Side-chain swaps in an antibody Fv modelled against a TrpR-like protein

The target is the TrpR-like protein YerC/YecD from Ruminococcus.

Target sequence: MKKERQNADQEALFEAILTLRSPEECYAFFKDLCTYQELNAMAQRLQVAKMLHSGHVFHEIVEETGASTATISRVNRAIKDGCDGYQIIFDRTESPEPPKE

Starting Fv, with heavy (HC) and light (LC) chains each numbered sequentially: VH: EVQLQESGPSLVKPSQTLSLTCSVTGDSISRYAWSWIRKFPGNKLEYMGYINKGGVTYYHPSLKSRISITRDTSKNQHYLQLSSVTTEDTATYYCANDQGYYWGEGTLVTVSA VL: DIVLTQSPATLSVTPGDSVSLSCRASQSVSVTLHWYQQKSHESPRLLIKYISERVSGIPSRFSGSGSGTDFTLSINSVETEDFGMYFCQQRRKHSYTFGGGTKLEIK

Predicted structure:
């Protein structure tokens, strides 16, 4: 079925992304995979999410990122009520683990 | 090193408001989201809720009408208020960061007439 | 509201045994499943985050596995310091819940 093939194609994409080992490899793959606009839009949504997570108000986020209020609202909804994807990233990049003993 | 310490009354009468303070040392509270958890007699844990870095609160549905979590960054403290308590609110109360890396020692609060 | 059911409620073992503790969710929790240890008179201690990621300083004898609704904490060769309570926790959509716990005790 077409839907089952689309799910398998998404899984293959995710598996490919998980093989990348450095920011340089990520750049090479996403630059080949995406248009300039697509990559910039994804990067913009991540920056919007970081600013929302830190408590910035919408007009500050517009000024800093250039994102539309519609984009900011969509990202805000995803943080609040989505699949927890932004929270996974925040947990891994922003909060330090205790040092090893 | 981040350290947390709960403080407040150990005995509260039914129908009163339970108020607890979590004092944080070793880092600014603005860097974390902060939670309250309680352990009932019988070793049952309940996640009560948390306040995120942006000041947005999330509460357990069973407590939503009675709970308030707030913070004061100038004092490096965050707070729990639980109104209209009953004997069923008797528990050890912990503060922690939302990811569970840092915990206070816990404080036993008994609700008794 | 996501219910986490832990089994068994109590697990009695001799030091050196290898054990598995089960956590089953009433609906998918995706990857937001974590494990805590709580020894007598201590605060909870995060052991495993996101199903299988050991927190720094946690001994390698602890491991986590599972997906979707069924999760396992494994302890390879239990040591005397490991006895206590073990809780799973899920964190979907800012509505965190704990399982009922498994008590690991000496036989």
């Amino acid at each position: 079925m077409k839907k089952e093939r689309q799910n398998a194609d998404q899984e293959a994409l995710f598996e490919a992304i998980l093989t990348l080992r450095s920011p340089e490899e990520c750049y090479a793959f996403f630059k080949d995979l995406c248009t300039y606009q697509e990559l910039n839009a994804m990067a913009q949504r991540l920056q919007v999410a970081k600013m929302l997570h830190s408590g910035h108000v919408f007009h500050e986020i517009v000024e800093e990122t250039g994102a539309s209020t519609a984009t900011i609202s969509r990202v805000n909804r995803a943080i609040k009520d989505g699949c927890d994807g932004y929270q996974i990233i925040f947990d891994r990049t922003e909060s330090p683990e205790p040092p090893k003993e | 090193e981040v350290q947390l310490q709960e403080s407040g009354p150990s005995l509260v009468k039914p129908s009163q408001t339970l108020s607890l303070t979590c004092s944080v040392t070793g880092d600014s509270i603005s860097r974390y989201a902060w939670s309250w958890i309680r352990k009932f007699p019988g070793n049952k844990l309940e996640y009560m809720g948390y306040i995120n870095k942006g000041g947005v609160t999330y509460y357990h549905p069973s407590l939503k009408s009675r709970i308030s979590i707030t913070r004061d960054t100038s004092k490096n403290q965050h707070y729990l208020q639980l109104s209209s308590v009953t004997t069923e609110d008797t528990a050890t109360y912990y503060c922690a960061n939302d990811q569970g890396y840092y915990w206070g020692e816990g404080t036993l609060v008994t609700v008794s007439a | 509201d996501i219910v986490l059911t832990q089994s068994p409620a109590t697990l009695s073992v001799t030091p050196g045994d290898s054990v598995s503790l089960s956590c089953r969710a009433s609906q998918s929790v995706s990857v937001t499943l974590h494990w805590y240890q709580q020894k007598s008179h201590e605060s909870p201690r995060l052991l495993i985050k996101y199903i299988s990621e050991r927190v720094s300083g946690i001994p390698s004898r602890f491991s986590g596995s599972g997906s979707g609704t069924d999760f396992t904490l494994s302890i390879n060769s239990v040591e005397t310091e490991d006895f206590g309570m073990y809780f799973c926790q899920q964190r979907r959509k800012h509505s965190y819940t704990f399982g009922g716990g498994t008590k690991l005790e000496i036989k």

All structures, and the effect of every swap, are computed predictions rather than measurements.

The first mutant changes LC threonine 32 to isoleucine, LC tyrosine 50 to glutamine and LC serine 56 to asparagine, and ranks far lower than the starting design, which remains the baseline. In the baseline, LC Thr32 rests against target Asp84, LC Tyr50 lies on target Ile88 and Asp91 while hydrogen bonding to the latter, and the LC Ser56 backbone bonds to target Glu97. Glutamine can hydrogen bond but lacks tyrosine's flat ring. The mutant has no reliable pose, so its contacts are unknown.

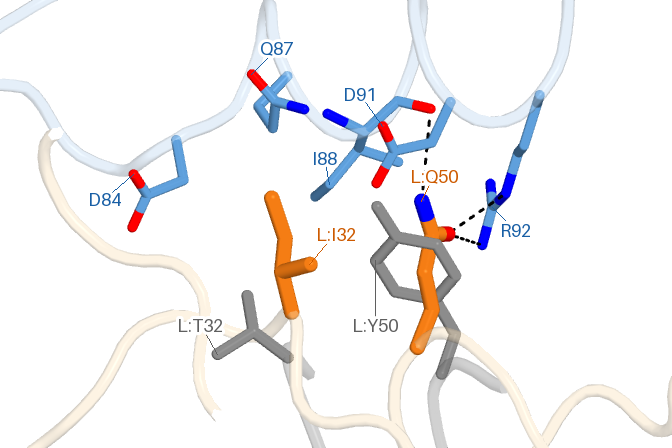
LC Tyr50 to glutamine and LC Thr32 to isoleucine near target Asp84, Ile88 and Asp91, with old side chains gray, new ones orange and target residues blue. Throughout, dashed lines are the polar contacts of just the one model drawn; only those that persist from model to model count as bonds in the text.

Changing HC glycine 54 to proline, LC serine 56 to leucine and LC histidine 94 to phenylalanine leaves the ranking about level, and the baseline stands. HC Pro54 settles against target His53 and Ser54, which glycine only grazed. LC Leu56 keeps the backbone bond and adds packing on target Glu97 and Lys100. LC Phe94, however, gives up histidine's contacts with target Ile79 and Lys80, and salt bridges to target Asp84 and Glu94 disappear elsewhere. Gains and losses may cancel.

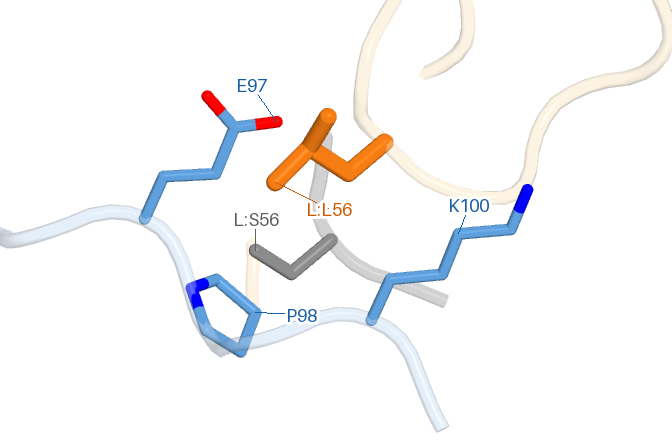
LC Ser56 to leucine beside target Glu97, Pro98 and Lys100.

Swapping HC glutamine 99 to valine, HC tyrosine 102 to asparagine and LC tyrosine 50 to glycine gives a plain predicted loss, with no dependable placement on the target. In the baseline, HC Gln99 touches target Asp91 and hydrogen bonds to target Ser95, while HC Tyr102 lies against target Pro98. The mutant removes a polar side chain and two aromatic rings at once, and any of these could matter.

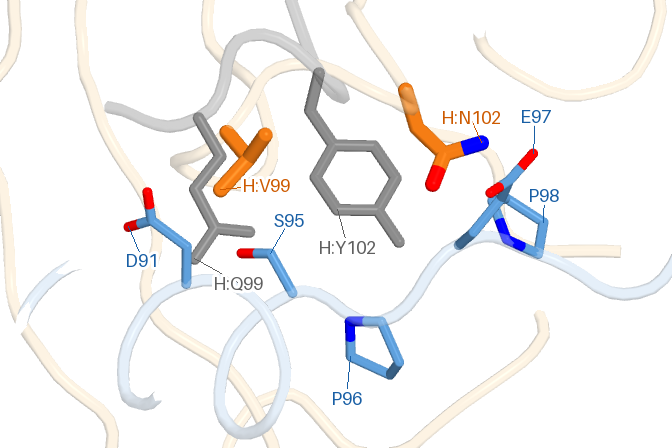
HC Gln99 to valine and HC Tyr102 to asparagine near target Asp91, Ser95 and Pro98.

With LC tyrosine 50 to isoleucine and LC serine 56 to asparagine, predicted affinity is far lower and the pose is again uncertain. Isoleucine could suit the nonpolar target Ile88 but cannot hydrogen bond to target Asp91. Since LC Ser56 bonds through its backbone and leucine was tolerated there, the missing tyrosine is the likelier cause, although asparagine is not cleared.

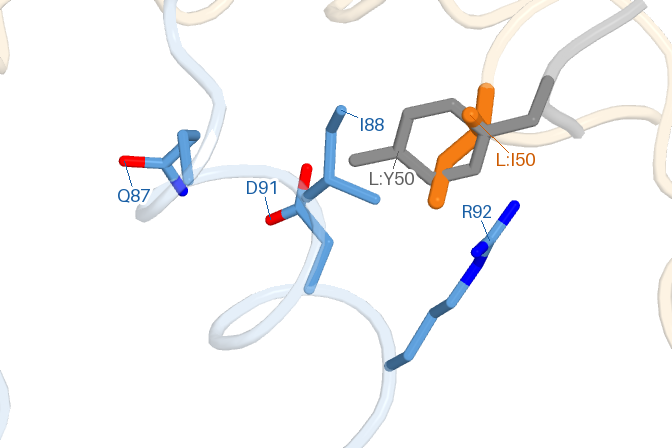
LC Tyr50 to isoleucine near target Gln87, Ile88, Asp91 and Arg92.

A mutant carrying HC lysine 53 to tyrosine and LC threonine 32 to serine ranks far lower. HC Lys53, in CDR-H2, leans on target His53 and forms a salt bridge with target Glu94. Tyrosine replaces that flexible cation with a bulky neutral ring, while serine removes a methyl group next to target Asp84. With no trustworthy pose, the two effects cannot be separated.

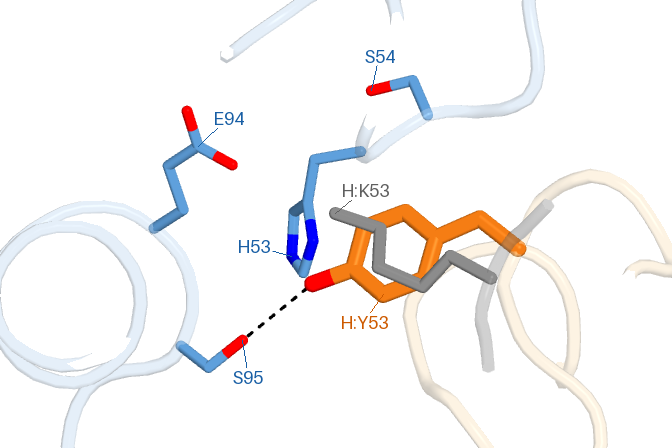
HC Lys53 to tyrosine near target His53, Ser54 and Glu94.

When HC glycine 54 to arginine is combined with HC aspartate 98 to serine and HC tyrosine 102 to leucine, the modelled interaction gets much weaker and no clear pose emerges. Serine removes a negative charge close to target Asp91, which ought to help. The cost may instead come from crowding a long arginine against target His53 to Gly55, or from losing the ring on target Pro98.

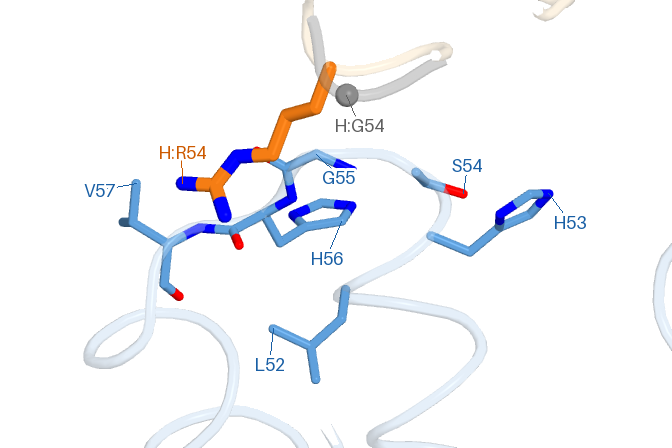
HC Gly54 to arginine, overlaid on the baseline pose, near target His53, Ser54 and Gly55.

The swaps HC glycine 54 to leucine, HC tyrosine 101 to phenylalanine and LC threonine 32 to isoleucine bring a large predicted loss. The complex is too uncertain to read. Phenylalanine retains the ring that HC Tyr101 sets against target Glu97 and Pro98, dropping only the hydroxyl. The other swaps put greasy bulk beside target His53 and the charged target Asp84, where it may fit poorly.

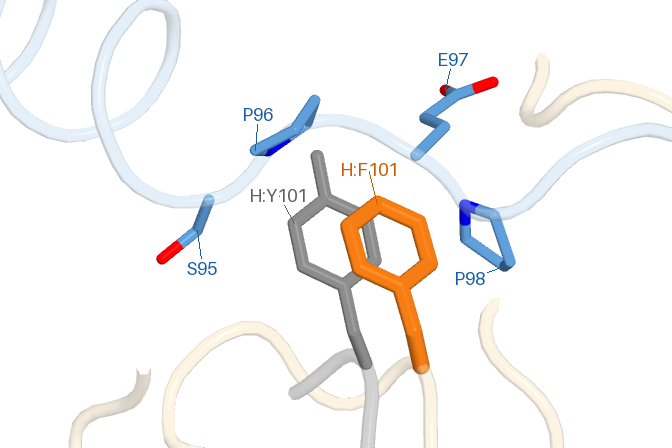
HC Tyr101 to phenylalanine along target Ser95, Pro96, Glu97 and Pro98.

Changing HC lysine 53 to isoleucine, HC aspartate 98 to arginine and LC serine 30 to phenylalanine gives a plain predicted gain, and this mutant becomes the baseline. In CDR-H3, the aspartate sat near the like charge of target Asp91, whereas HC Arg98 forms a salt bridge with it and packs against target Gln87. HC Ile53 still touches target His53 but gives up the bridge to target Glu94, and LC Phe30 makes no lasting contact. Turning repulsion into attraction is the most plausible explanation, though it is not tested alone.

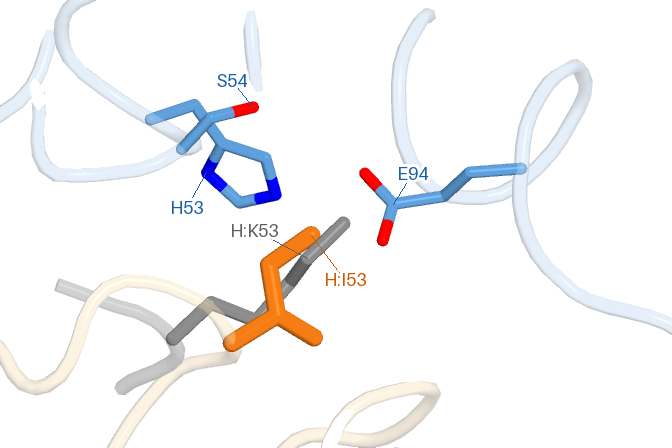
HC Lys53 to isoleucine near target His53, Ser54 and Glu94.

With LC threonine 32 to asparagine and LC arginine 92 to histidine, the design ranks higher and becomes the new baseline. LC Asn32 adds a hydrogen bond to target Asp84, against which threonine merely packed. LC His92 also hydrogen bonds to that aspartate, replacing arginine's salt bridge and its bond to the target Gly82 backbone. Elsewhere, LC Phe30 now meets target Cys83, and LC His94 loses its bond to target Ile79. Two compact donors appear to serve this loop carboxylate better than one long cation.

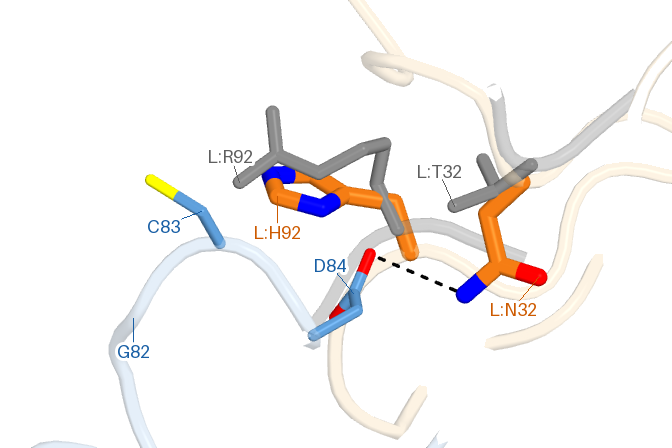
LC Arg92 to histidine and LC Thr32 to asparagine beside target Gly82, Cys83 and Asp84.

For HC isoleucine 53 to glutamine, HC glutamine 99 to asparagine and HC tyrosine 101 to lysine, predicted affinity is far lower. Polar contacts are plentiful: HC Gln53 bonds to target His53 and Glu94, HC Asn99 still bonds to target Asp91 and Ser95, and new salt bridges form elsewhere. Packing suffers, however. The shorter asparagine no longer lies against its partners, HC Lys101 shifts from target Glu97 and Pro98 to Ser95 and Pro96, and HC Tyr102 also leaves Pro98. The added polar bonds seem not to repay the lost packing.

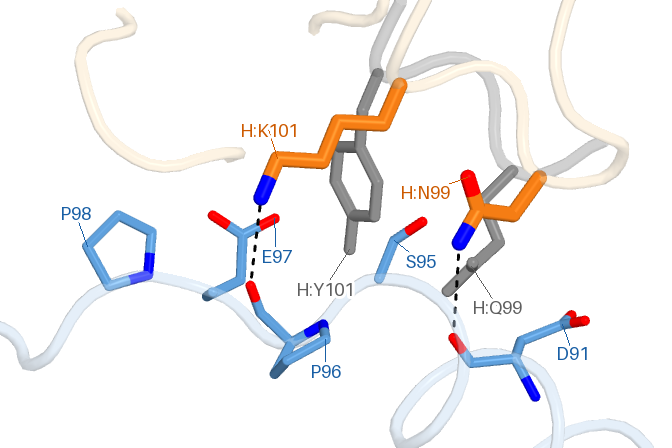
HC Tyr101 to lysine and HC Gln99 to asparagine near target Asp91 and Ser95 through Pro98.

The mutant with HC glycine 54 to phenylalanine, HC tyrosine 101 to aspartate and LC histidine 94 to glycine ranks far lower and finds no settled pose. In this baseline HC Gly54 makes a backbone-to-backbone bond with target His53, a close approach that a large ring might obstruct. Aspartate trades an aromatic ring for a negative charge next to target Glu97, and glycine removes the side chain touching target Lys80.

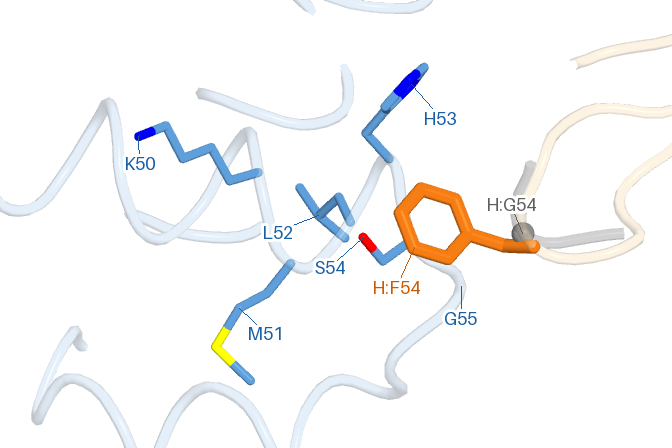
HC Gly54 to phenylalanine, overlaid on the baseline pose, near target Leu52, His53, Ser54 and Gly55.

After swapping HC arginine 98 to histidine, LC histidine 92 to arginine and LC lysine 93 to histidine, the modelled interaction gets plainly weaker. HC His98 scarcely reaches target Gln87 and Asp91, so arginine's hydrogen bond and salt bridge are gone. LC Arg92 recovers its earlier contacts, but LC Asn32 stops packing on target Asp84. LC His93 adds bonds to the backbone of target Asp81 and Gly82. The result is consistent with a need for both length and positive charge at HC position 98.

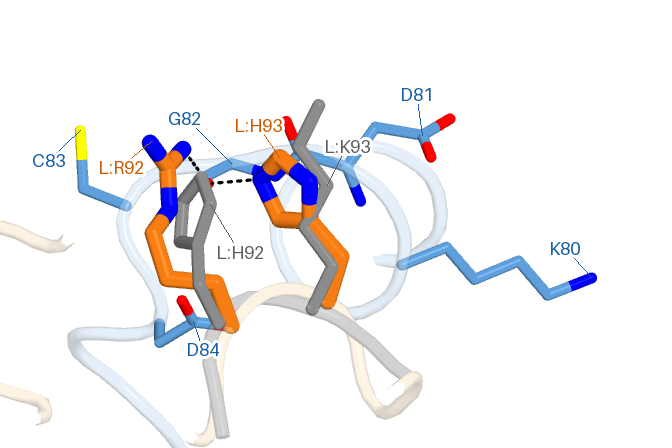
LC Lys93 to histidine and LC His92 to arginine along target Lys80 through Asp84.

Pairing HC tyrosine 101 to methionine with LC tyrosine 50 to leucine produces a large predicted loss. HC Met101 still lies against target Glu97 and Pro98, and LC Leu50 still touches target Ile88. What disappears is LC Tyr50's packing and hydrogen bond with target Asp91, along with HC Gln99's bond to the target Ser95 backbone. This suggests that nonpolar contact alone cannot replace LC Tyr50, although methionine may share the blame.

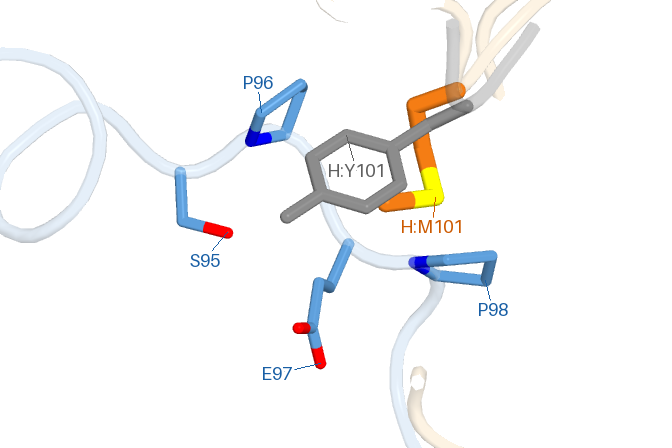
HC Tyr101 to methionine along target Ser95, Pro96, Glu97 and Pro98.

With HC threonine 57 to proline, LC valine 55 to alanine and LC lysine 93 to glutamine, predicted affinity is higher, and all three swaps enter the baseline. LC Gln93 keeps lysine's contacts with target Asp81 and Asp84 and adds bonds to the backbone of Asp81 and Gly82. HC Pro57 stays clear of the target and LC Ala55 only brushes target Glu97, but neighbouring LC Ser56 gains packing on Glu97 and a bond to the target Lys100 backbone. HC Gln99's bond to the target Asp91 backbone and LC His94's contact with target Lys80 are lost. LC His93 made the same new bonds in a lower-ranking mutant, so they alone do not guarantee a gain.

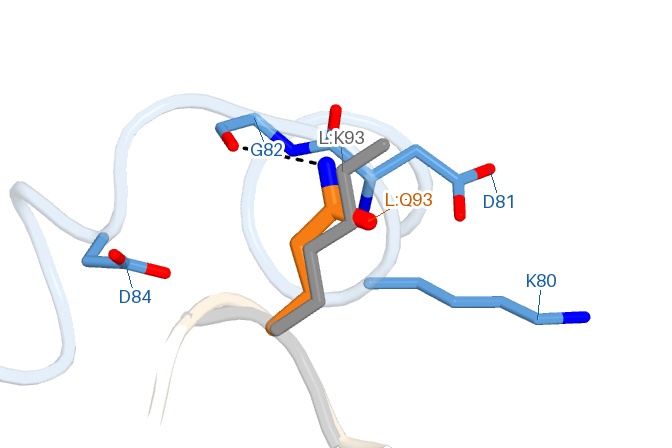
LC Lys93 to glutamine near target Lys80, Asp81, Gly82 and Asp84.

Changing HC alanine 33 to glycine and LC serine 52 to asparagine leaves predicted affinity essentially unchanged, and neither swap is kept. Neither position holds a stable contact with the target before or after, which probably explains the indifference.

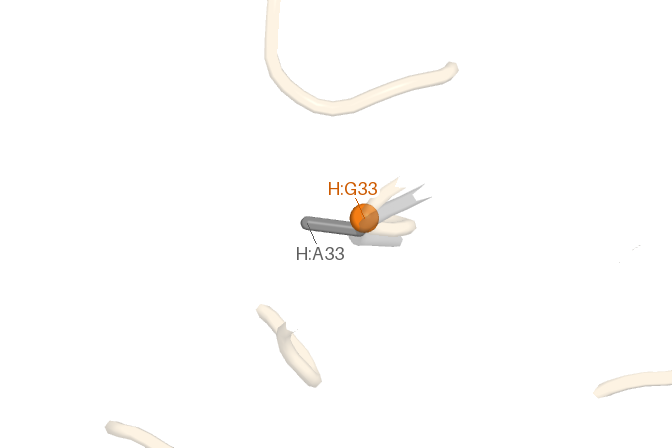
HC Ala33 to glycine, with no target residue near enough to be drawn.

The combination of LC tyrosine 50 to glutamate and LC arginine 91 to asparagine ranks far lower, with no reliable pose. In the baseline, LC Tyr50 hydrogen bonds to target Gln87 and Asp91 and lies on Ile88 and Asp91. Glutamate removes the ring and brings a like charge toward Asp91. LC Arg91 makes only glancing contact, but its positive charge may help near target Asp84 and Asp91.

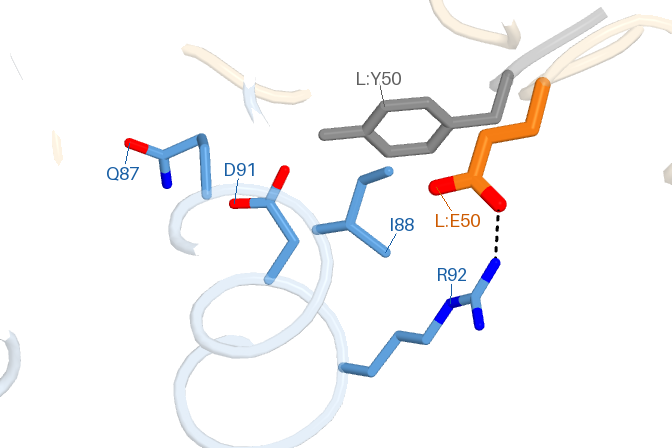
LC Tyr50 to glutamate near target Gln87, Ile88, Asp91 and Arg92.

The best design overall carries HC Ile53, Pro57 and Arg98 with LC Phe30, Asn32, Ala55, His92 and Gln93. It ranks far higher than the start, and its interface is predicted with confidence.

Final Fv: VH: EVQLQESGPSLVKPSQTLSLTCSVTGDSISRYAWSWIRKFPGNKLEYMGYINIGGVPYYHPSLKSRISITRDTSKNQHYLQLSSVTTEDTATYYCANRQGYYWGEGTLVTVSA VL: DIVLTQSPATLSVTPGDSVSLSCRASQSVFVNLHWYQQKSHESPRLLIKYISERASGIPSRFSGSGSGTDFTLSINSVETEDFGMYFCQQRHQHSYTFGGGTKLEIK

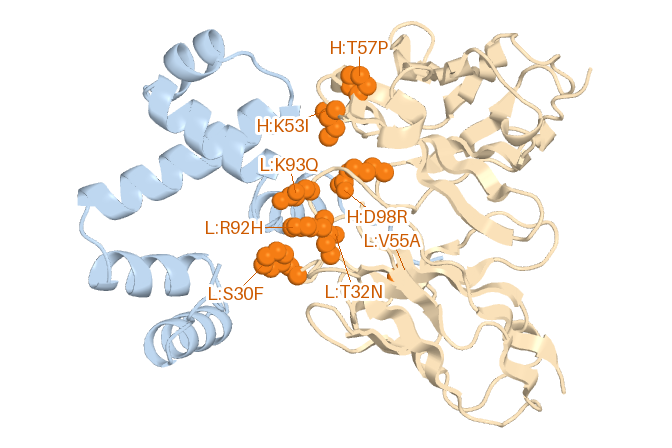
The whole final complex, with the target pale blue, the binder pale orange and side chains that differ from the start as orange spheres.

Against this target, the predictions favor hydrogen-bond donors and well-placed positive charge around its acidic residues, supported by aromatic packing. The target helix bearing Gln87, Ile88 and Asp91 is best met by tyrosine at LC 50, offering both ring and hydroxyl, and by a long cation at HC 98. The target loop around Asp84 suits neutral polar side chains, namely LC Asn32, His92 and Gln93, with LC Phe30 against target Cys83. The target's tail, from Ser95 to Lys100, is held by HC Gln99, Tyr101 and Tyr102 and by LC Ser56. Salt bridges from LC Lys49 to target Glu97 and from LC Glu53 to target Arg92 complete the site, though neither position was varied.

The predictions disfavor replacing any of those three tyrosines, placing a large side chain at HC 54 beside target His53, or bringing acidic side chains near target Asp91 or Glu97. They also give little reason to trade packing for extra polar bonds. Because every mutant combines swaps, these preferences are inferred from recurring patterns rather than established one position at a time.